# Mutations in an antibody Fv against a bacterial toxin

Target, a bacterial toxin: MTRIIVKELIWDRVNLEHIKKHNVSKEEAEEAKNFILHWKTHTKRYLVVSRVGSRLISMVLNRKSTGKYYPVTARDSGKNERRRAYDKEKKQNS

Starting Fv, numbered sequentially along each chain: VH: QVQLVQSGAEVKKPGSSVKVSCKASGYTFEDDDISWVRQAPGQGLEYLGYIDPDVDFTNYNDKFKGRVTITADKSTSTAYMELSSLRSEDTAVYYCARGIRRKAGGPFDVWGQGTMVTVSS VL: DVVMTQSPLSLPVTLGQPASISCRSSQSFLNNNRRNYFYWFQQRPGQSPRRLIYKASTLDSGVPDRFSGSGSGTDFTLKISRVEAEDVGVYYCMQQLGIRITFGQGTKLEIK

A model of the two together, with the target as the first chain:
Amino acid sequence: MTRIIVKELIWDRVNLEHIKKHNVSKEEAEEAKNFILHWKTHTKRYLVVSRVGSRLISMVLNRKSTGKYYPVTARDSGKNERRRAYDKEKKQNS
Amino acid sequence: QVQLVQSGAEVKKPGSSVKVSCKASGYTFEDDDISWVRQAPGQGLEYLGYIDPDVDFTNYNDKFKGRVTITADKSTSTAYMELSSLRSEDTAVYYCARGIRRKAGGPFDVWGQGTMVTVSS
Amino acid sequence: DVVMTQSPLSLPVTLGQPASISCRSSQSFLNNNRRNYFYWFQQRPGQSPRRLIYKASTLDSGVPDRFSGSGSGTDFTLKISRVEAEDVGVYYCMQQLGIRITFGQGTKLEIK
């Protein structure tokens, strides 16, 4: 099982503009570091799913170094991501 | 102009069931949750649960688990709340309200007009 | 099993005077990100609740700027700078932690 700890998100103009297109602020993406689900999608690439207020946000991260990740995108979570997040939250709130 | 329009008032006997409808308009129904909240006469607000109509997922307040069922019909943009084994303590106004998965603002930005359910013999 | 406690429960106010309503959570949510997911609702007599403030301090669209919210952690405050006749009603605080929703018991605002 891949386990990651996101200590720092690395921001540049490109990824800030990219998440803005999905109506996700930098502040919301920083909050999304505290995810409820994650999995590896490719070498050094991970998907995290986070509850940010009422929103479920999915964020794709590239690992740059230990604890340092570059957000490729952040967006509202899709169907399957939401279903898995709901199941996880239900167990955590029991 | 987002609207939630609820079905009319109901008078029920103890032991029966009630089903309240909530028709949504002015937004894409699948894009947000619908929550249910009730208010007994002279009392505060009490959360019942919600449905994500896109994935047909529900979560209920444990107090009402086993008696409440929340459903949605995407083809009519309508959510339903059914409460069974009614008691006089279930006399209340029942509200639907929009949850906000996609907005930064948070839950309950729009409320239905309320449905009075009276449980008496 | 979080309890939201409002104070006062009854608030008679003279027209044009300020009003202040407090809300306190029985448990700290700081362990989960120090988030201010607190909300204020107004319910006028005979009407549905209306959201006034989200995320502790942000006014909803169409809410007069005489309303303000503040606070963090476990203590939150709603203020009305100058009470008007239309402000009569019951005010509820609410906290969201994940899928958990907890309302305060309400504060009834009345004109003296």

All structures and binding effects described here are computed, and none is measured.

## Design 1

Checked in silico, heavy-chain Asn59Trp/Arg102His looks like a wash, so the starting Fv remains the incumbent. Asn59 only grazes target Lys90, and tryptophan finds no lasting partner. In CDR-H3, position 102 trades contact with target Asp76 for a hydrogen bond from its backbone to target Arg55, possibly an even exchange.

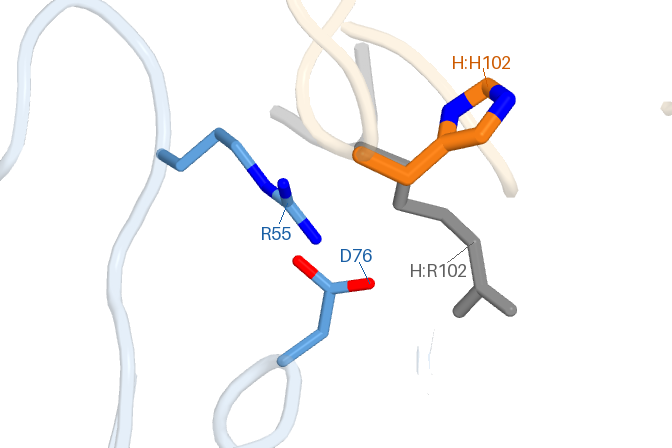
Heavy-chain Arg102His near target Arg55 and Asp76, with the old side chain gray, the new one orange and target residues blue. These views use one predicted model apiece and draw its polar contacts as dashes; the description keeps to bonds found in a majority of the models.

## Design 2

What heavy-chain Asp52Gln/Lys103Glu produces is weaker predicted binding, and the incumbent stays. Asp52, in CDR-H2, forms a salt bridge with target Arg82 and a hydrogen bond to target Tyr86. Neutral glutamine still rests against the tyrosine but makes neither bond. Position 103 is peripheral with either side chain, so the lost aspartate is the likelier cause, although the two mutations are not separated.

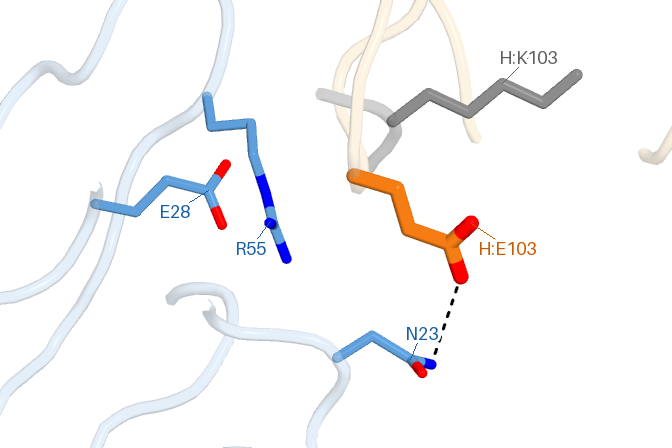
Heavy-chain Lys103Glu near target Asn23, Glu28 and Arg55.

## Design 3

In the heavy-chain Val55Ile variant, the modelled interaction is strengthened, and this design becomes the incumbent. Like valine, isoleucine lies against target Lys79, Arg83 and Tyr86, and its backbone now hydrogen-bonds to Arg83. The extra carbon may fit this helical surface more snugly. Nearby, heavy-chain Phe57 and Asn59 reach target Arg83 and Lys90, respectively, and heavy-chain Arg101 gains a hydrogen bond to target Tyr86.

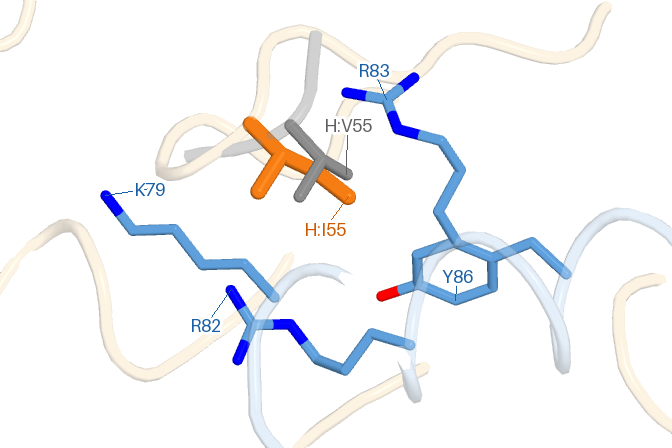
Heavy-chain Val55Ile with target Lys79, Arg82, Arg83 and Tyr86.

## Design 4

The light-chain Leu97Ile/Ile99Pro variant is predicted to bind more strongly than the incumbent, and both CDR-L3 mutations are carried forward. Position 97 has no stable target contact before or after. Pro99 keeps the contact with target Glu89 but releases target Lys90, which now hydrogen-bonds to the backbone of heavy-chain Thr58. Heavy-chain Phe57 loses target Arg83, and light-chain Tyr37 loses its bond to the backbone of target Gly53. Proline may steady the loop, but neither mutation can be credited alone.

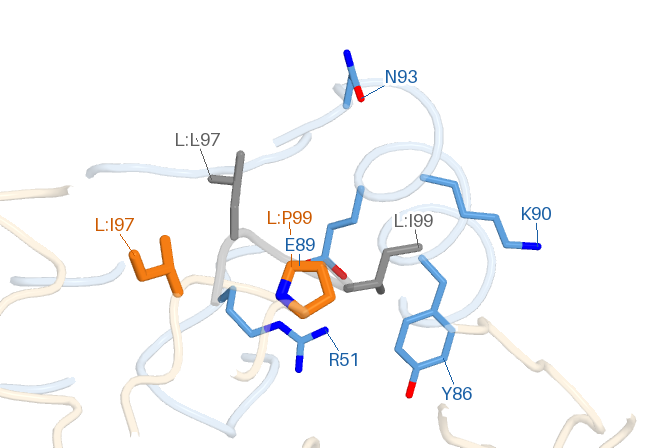
Light-chain Leu97Ile/Ile99Pro with target Arg51, Tyr86, Glu89, Lys90 and Asn93.

## Design 5

By computation, heavy-chain Phe57Val looks like a downgrade and is dropped. The phenyl ring in CDR-H2 spans target Tyr86 and Lys90, whereas valine reaches only the tyrosine. Heavy-chain Asn59 also loses Lys90, suggesting that a broad side chain helps hold this loop along the target helix.

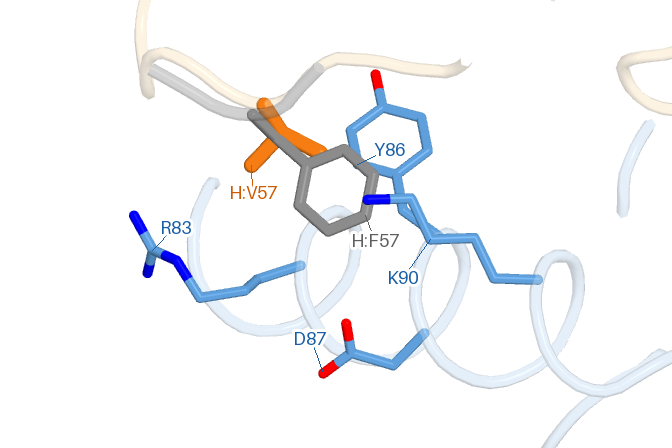
Heavy-chain Phe57Val with target Arg83, Tyr86, Asp87 and Lys90.

## Design 6

Heavy-chain Asp33Asn/Lys103Leu yields weaker predicted binding and is not kept. Position 33, in CDR-H1, only skims target Tyr86 either way. In the incumbent, Lys103 lies against target Asp76 and bonds through its backbone to target Arg55; leucine does neither. A positive side chain plausibly suits that acidic neighbour better, though Asp33Asn may share the blame.

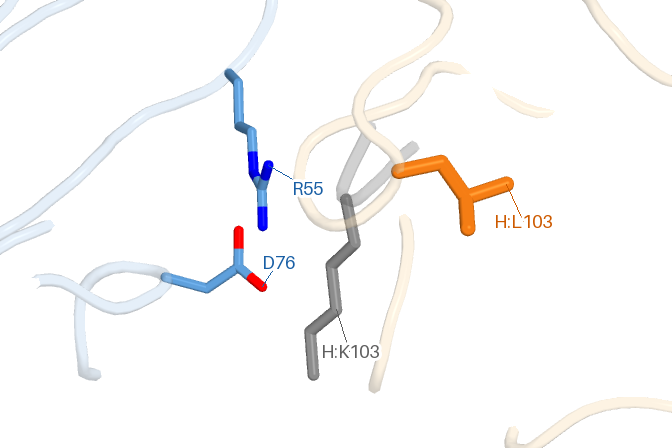
Heavy-chain Lys103Leu near target Arg55 and Asp76.

## Design 7

In the heavy-chain Asp52Leu/Asp54Ile variant, the computed interaction is weakened, leaving the incumbent in place. Both aspartates form salt bridges with target Arg82, and Asp54 also pairs with target Lys79. The hydrophobic replacements still touch this basic patch but cannot balance its charge. New hydrogen bonds from heavy-chain Asp31 and Asp33 apparently do not compensate.

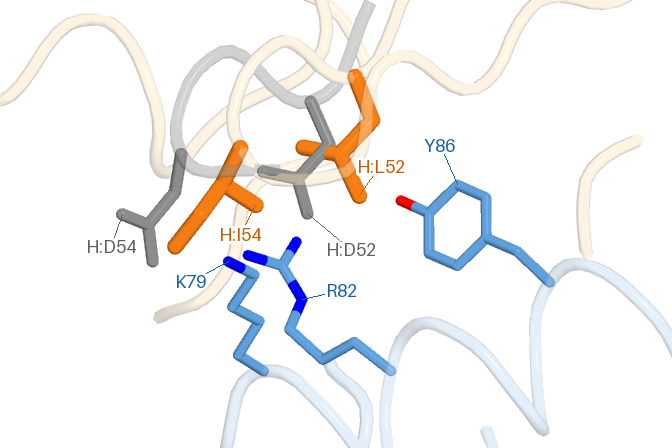
Heavy-chain Asp52Leu/Asp54Ile with target Lys79, Arg82 and Tyr86.

## Design 8

The heavy-chain Asp52Tyr variant is expected to bind far less strongly than the incumbent and is discarded. The complex cannot be modelled reliably, so its new contacts are unknown. Tyrosine lacks the charge that pairs with target Arg82 and may be too bulky beside target Tyr86.

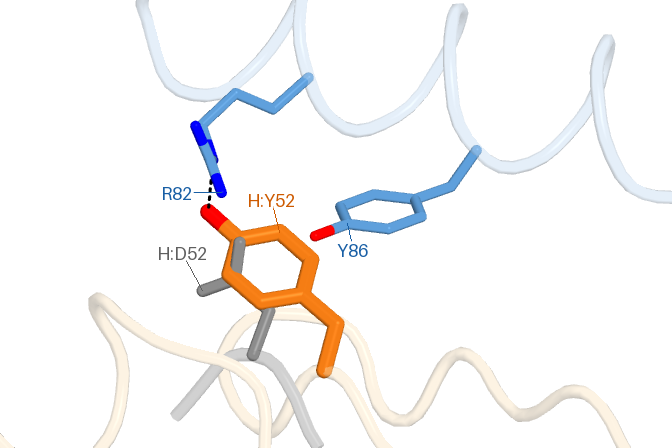
Heavy-chain Asp52Tyr with target Arg82 and Tyr86.

## Design 9

Tested in silico, heavy-chain Ile55Tyr looks like a large downgrade, and isoleucine stays. No trustworthy binding geometry emerges to explain the result. Since valine and isoleucine both fit against target Lys79, Arg83 and Tyr86, a long aromatic side chain may simply exceed the space.

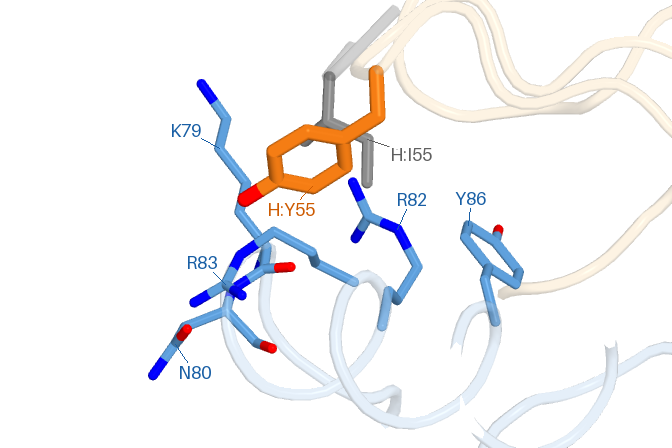
Heavy-chain Ile55Tyr with target Lys79, Asn80, Arg82, Arg83 and Tyr86.

## Design 10

What light-chain Gly98Asp/Arg100Tyr produces is much weaker modelled binding, and the pair is rejected. Asp98 gains a salt bridge with target Arg51 but sits close to the like charge of target Glu89. Tyr100 loses arginine's faint contact with target Asn93 and Ser94, and backbone hydrogen bonds from heavy-chain Thr58 and Ile100 disappear. Repulsion, or the loss of glycine's flexibility, may outweigh the new bridge, but neither mutation is isolated.

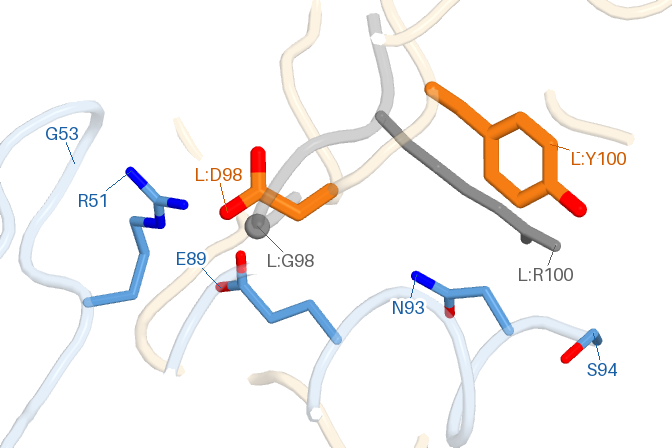
Light-chain Gly98Asp/Arg100Tyr with target Arg51, Glu89, Asn93 and Ser94.

## Design 11

In the heavy-chain Arg101Thr variant, the predicted interaction is greatly weakened, so the incumbent stands. Arg101, in CDR-H3, stretches across target Leu56, Arg82 and Tyr86, despite sharing a charge with Arg82. Of these, threonine retains only Tyr86, hydrogen bond included, while its backbone bonds to target Arg51. Heavy-chain Arg102 now approaches target Arg82, and heavy-chain Lys103 loses target Arg55 and Asp76. The long side chain therefore seems to help organize the loop.

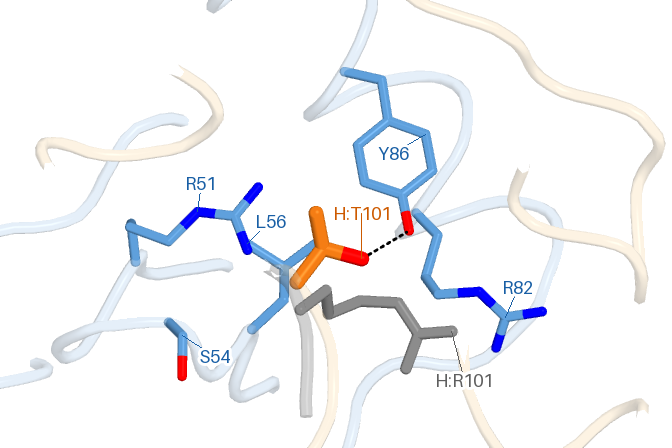
Heavy-chain Arg101Thr with target Arg51, Leu56, Arg82 and Tyr86.

## Design 12

In the model, light-chain Pro99Tyr seems to bind far less strongly than the incumbent, and proline is retained. Tyrosine keeps target Glu89 and also reaches target Lys90, while heavy-chain Phe57 and Asn59 both lose that lysine. The larger residue may compete with the heavy chain for it or alter the shape of CDR-L3.

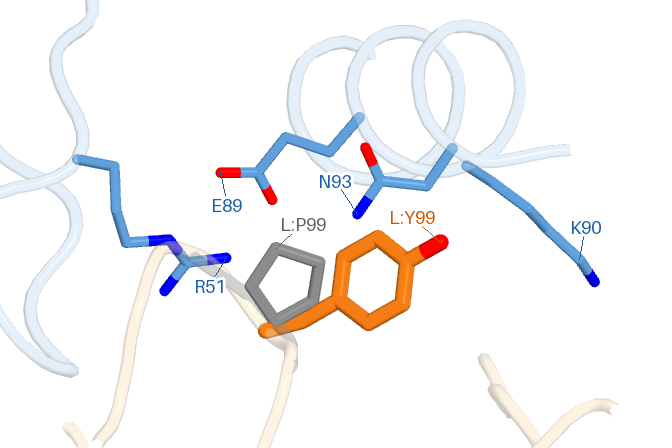
Light-chain Pro99Tyr with target Arg51, Glu89, Lys90 and Asn93.

## Design 13

Checked computationally, heavy-chain Thr58Val/light-chain Tyr37Phe looks like a major downgrade and is set aside. In CDR-L1, phenylalanine still meets target Val52 and Gly53 but, lacking the hydroxyl, loses the hydrogen bond and contact with target Glu31. Val58 no longer bonds through its backbone to target Lys90, which also slips from heavy-chain Phe57 and Asn59. Either site could account for the decline.

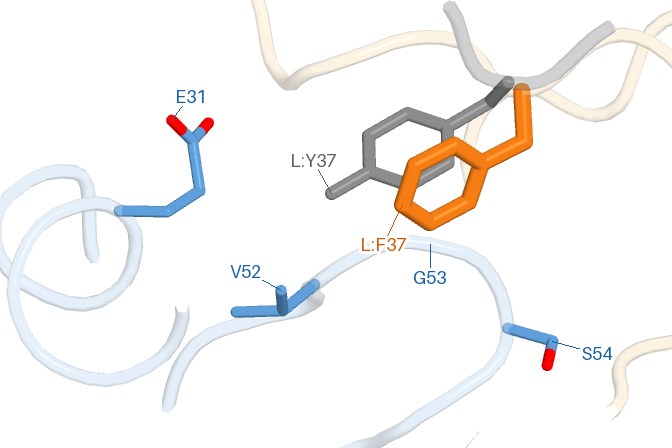
Light-chain Tyr37Phe with target Glu31, Val52, Gly53 and Ser54.

## Design 14

Heavy-chain Arg101Thr/light-chain Pro99Ala gives weaker computed binding, and the incumbent is unchanged. Thr101 again keeps target Tyr86 while giving up target Leu56 and Arg82. Ala99 only brushes target Glu89, which proline contacts more fully. The decline is smaller than with Arg101Thr alone, so this design gives no evidence that alanine itself is harmful.

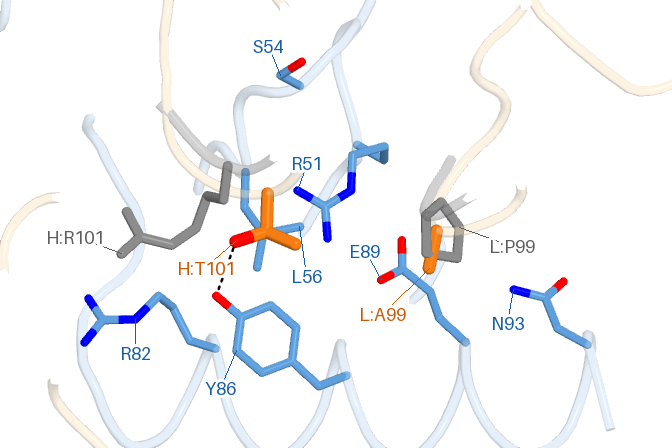
Heavy-chain Arg101Thr/light-chain Pro99Ala with target Arg51, Leu56, Arg82, Tyr86 and Glu89.

## Design 15

In the heavy-chain Pro107Ala/light-chain Asn33Ser variant, the predicted interaction is strengthened, making it the incumbent. Two marginal contacts become hydrogen bonds: Ser33 to target Asn34, and the Ala107 backbone to target Ser54. Replacing proline frees a backbone NH and may let CDR-H3 resettle. Heavy-chain Arg102 gains target Arg55 and Asp76, and heavy-chain Ala104 gains target Val52, although heavy-chain Ile100 and Arg101 lose hydrogen bonds. How the benefit divides between the mutations is unknown.

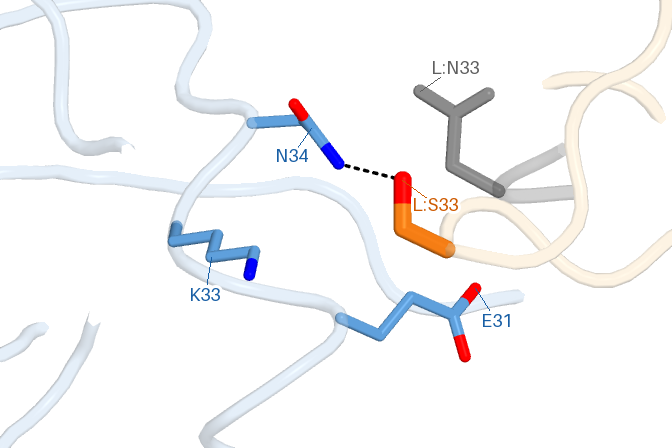
Light-chain Asn33Ser with target Glu31, Lys33 and Asn34.

## Design 16

The heavy-chain Asp52Phe variant is predicted to bind far less strongly than the incumbent and is not adopted. The ring lies against target Arg82 and Tyr86 but supplies neither the salt bridge nor the hydrogen bond. Heavy-chain Asp54 also loses its close fit against target Lys79, suggesting that the disturbance spreads along CDR-H2.

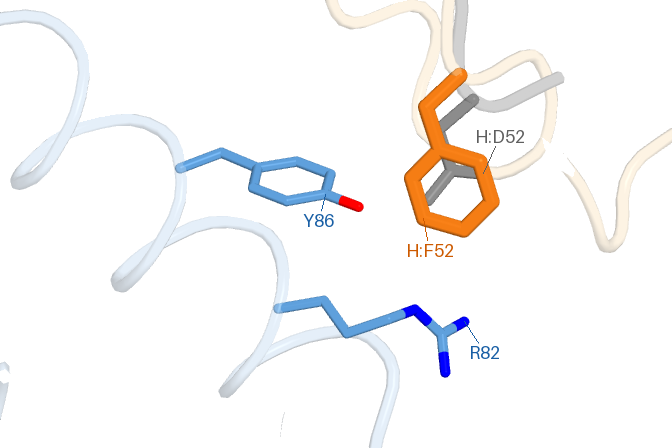
Heavy-chain Asp52Phe with target Arg82 and Tyr86.

## Design 17

In silico, heavy-chain Ala107Asp/light-chain Tyr39Phe looks like a downgrade, and neither mutation is kept. Asp107 loses the backbone hydrogen bond to target Ser54, and Phe39 loses tyrosine's slight contact with the same serine. Light-chain Gln96 stops bonding to it too. The polar network around Ser54 appears disrupted, despite a new backbone bond from heavy-chain Lys103, and either mutation may be responsible.

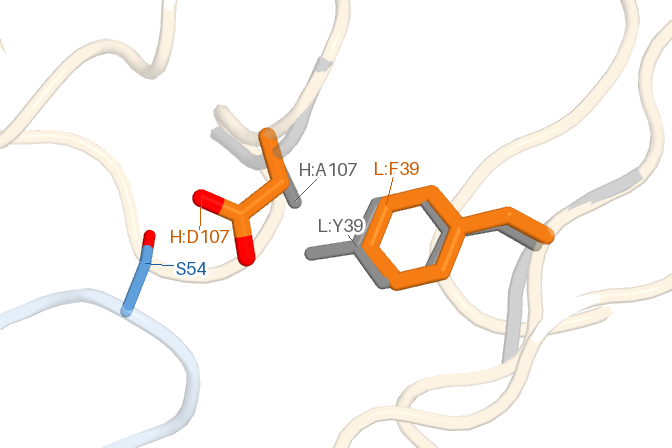
Heavy-chain Ala107Asp/light-chain Tyr39Phe near target Ser54.

## Design 18

What heavy-chain Asp52Tyr produces on the updated incumbent is, again, much weaker predicted binding, and aspartate stays. This time the contacts can be read: tyrosine leans on target Arg82 without a salt bridge and loses target Tyr86. Heavy-chain Asp54 also loses its bridge to target Lys79, consistent with a bulky ring displacing its acidic neighbour.

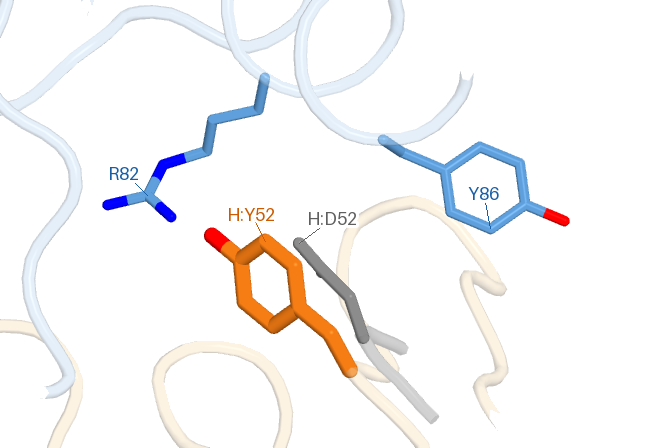
Heavy-chain Asp52Tyr beside target Arg82 and Tyr86.

## The final design

Design 15 is the best overall, carrying heavy-chain Val55Ile/Pro107Ala and light-chain Asn33Ser/Leu97Ile/Ile99Pro. It is predicted to bind far better than the starting Fv, and its interface is modelled with confidence.

Final sequence: VH: QVQLVQSGAEVKKPGSSVKVSCKASGYTFEDDDISWVRQAPGQGLEYLGYIDPDIDFTNYNDKFKGRVTITADKSTSTAYMELSSLRSEDTAVYYCARGIRRKAGGAFDVWGQGTMVTVSS VL: DVVMTQSPLSLPVTLGQPASISCRSSQSFLNNSRRNYFYWFQQRPGQSPRRLIYKASTLDSGVPDRFSGSGSGTDFTLKISRVEAEDVGVYYCMQQIGPRITFGQGTKLEIK

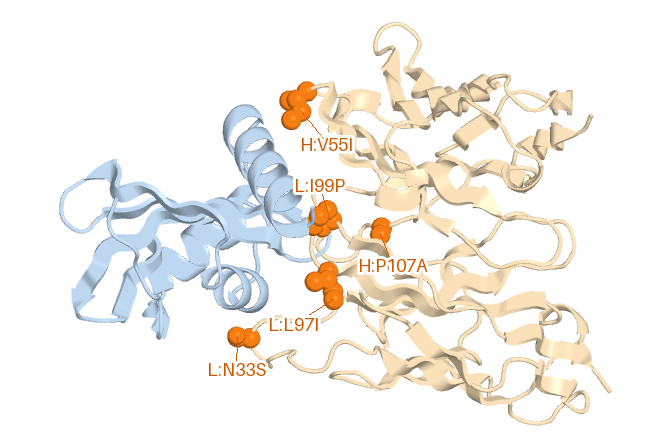
The final complex, with the target pale blue, the binder pale orange and side chains that differ from the start as orange spheres.

## What this target wants from a binder

Along the target helix from Lys79 to Lys90, the predictions favor small acidic residues at heavy-chain 52 and 54, facing target Arg82 and Lys79. The evidence is strongest for Asp52, since every design replacing it fares worse; Asp54 is changed only alongside it. They also favor a branched aliphatic residue at heavy-chain 55, with isoleucine ahead of valine, an aromatic ring at heavy-chain 57, and the long arginine at heavy-chain 101.

Around target Ser54, the favored design makes backbone hydrogen bonds from CDR-H3, with alanine at heavy-chain 107. Hydroxyl-bearing residues at light-chain 33 and 37 meet target Asn34 and Glu31, and a compact residue at light-chain 99 leaves target Lys90 to the heavy chain. These preferences rest largely on paired mutations and are less certain.

The predictions disfavor aromatic rings at heavy-chain 52, tyrosine at heavy-chain 55 or light-chain 99, and shorter side chains at heavy-chain 57 or 101. Aspartate at light-chain 98 or heavy-chain 107 is also suspect, though each is tested only in a pair. Even a new salt bridge can accompany weaker predicted binding when neighbouring loops lose their hold.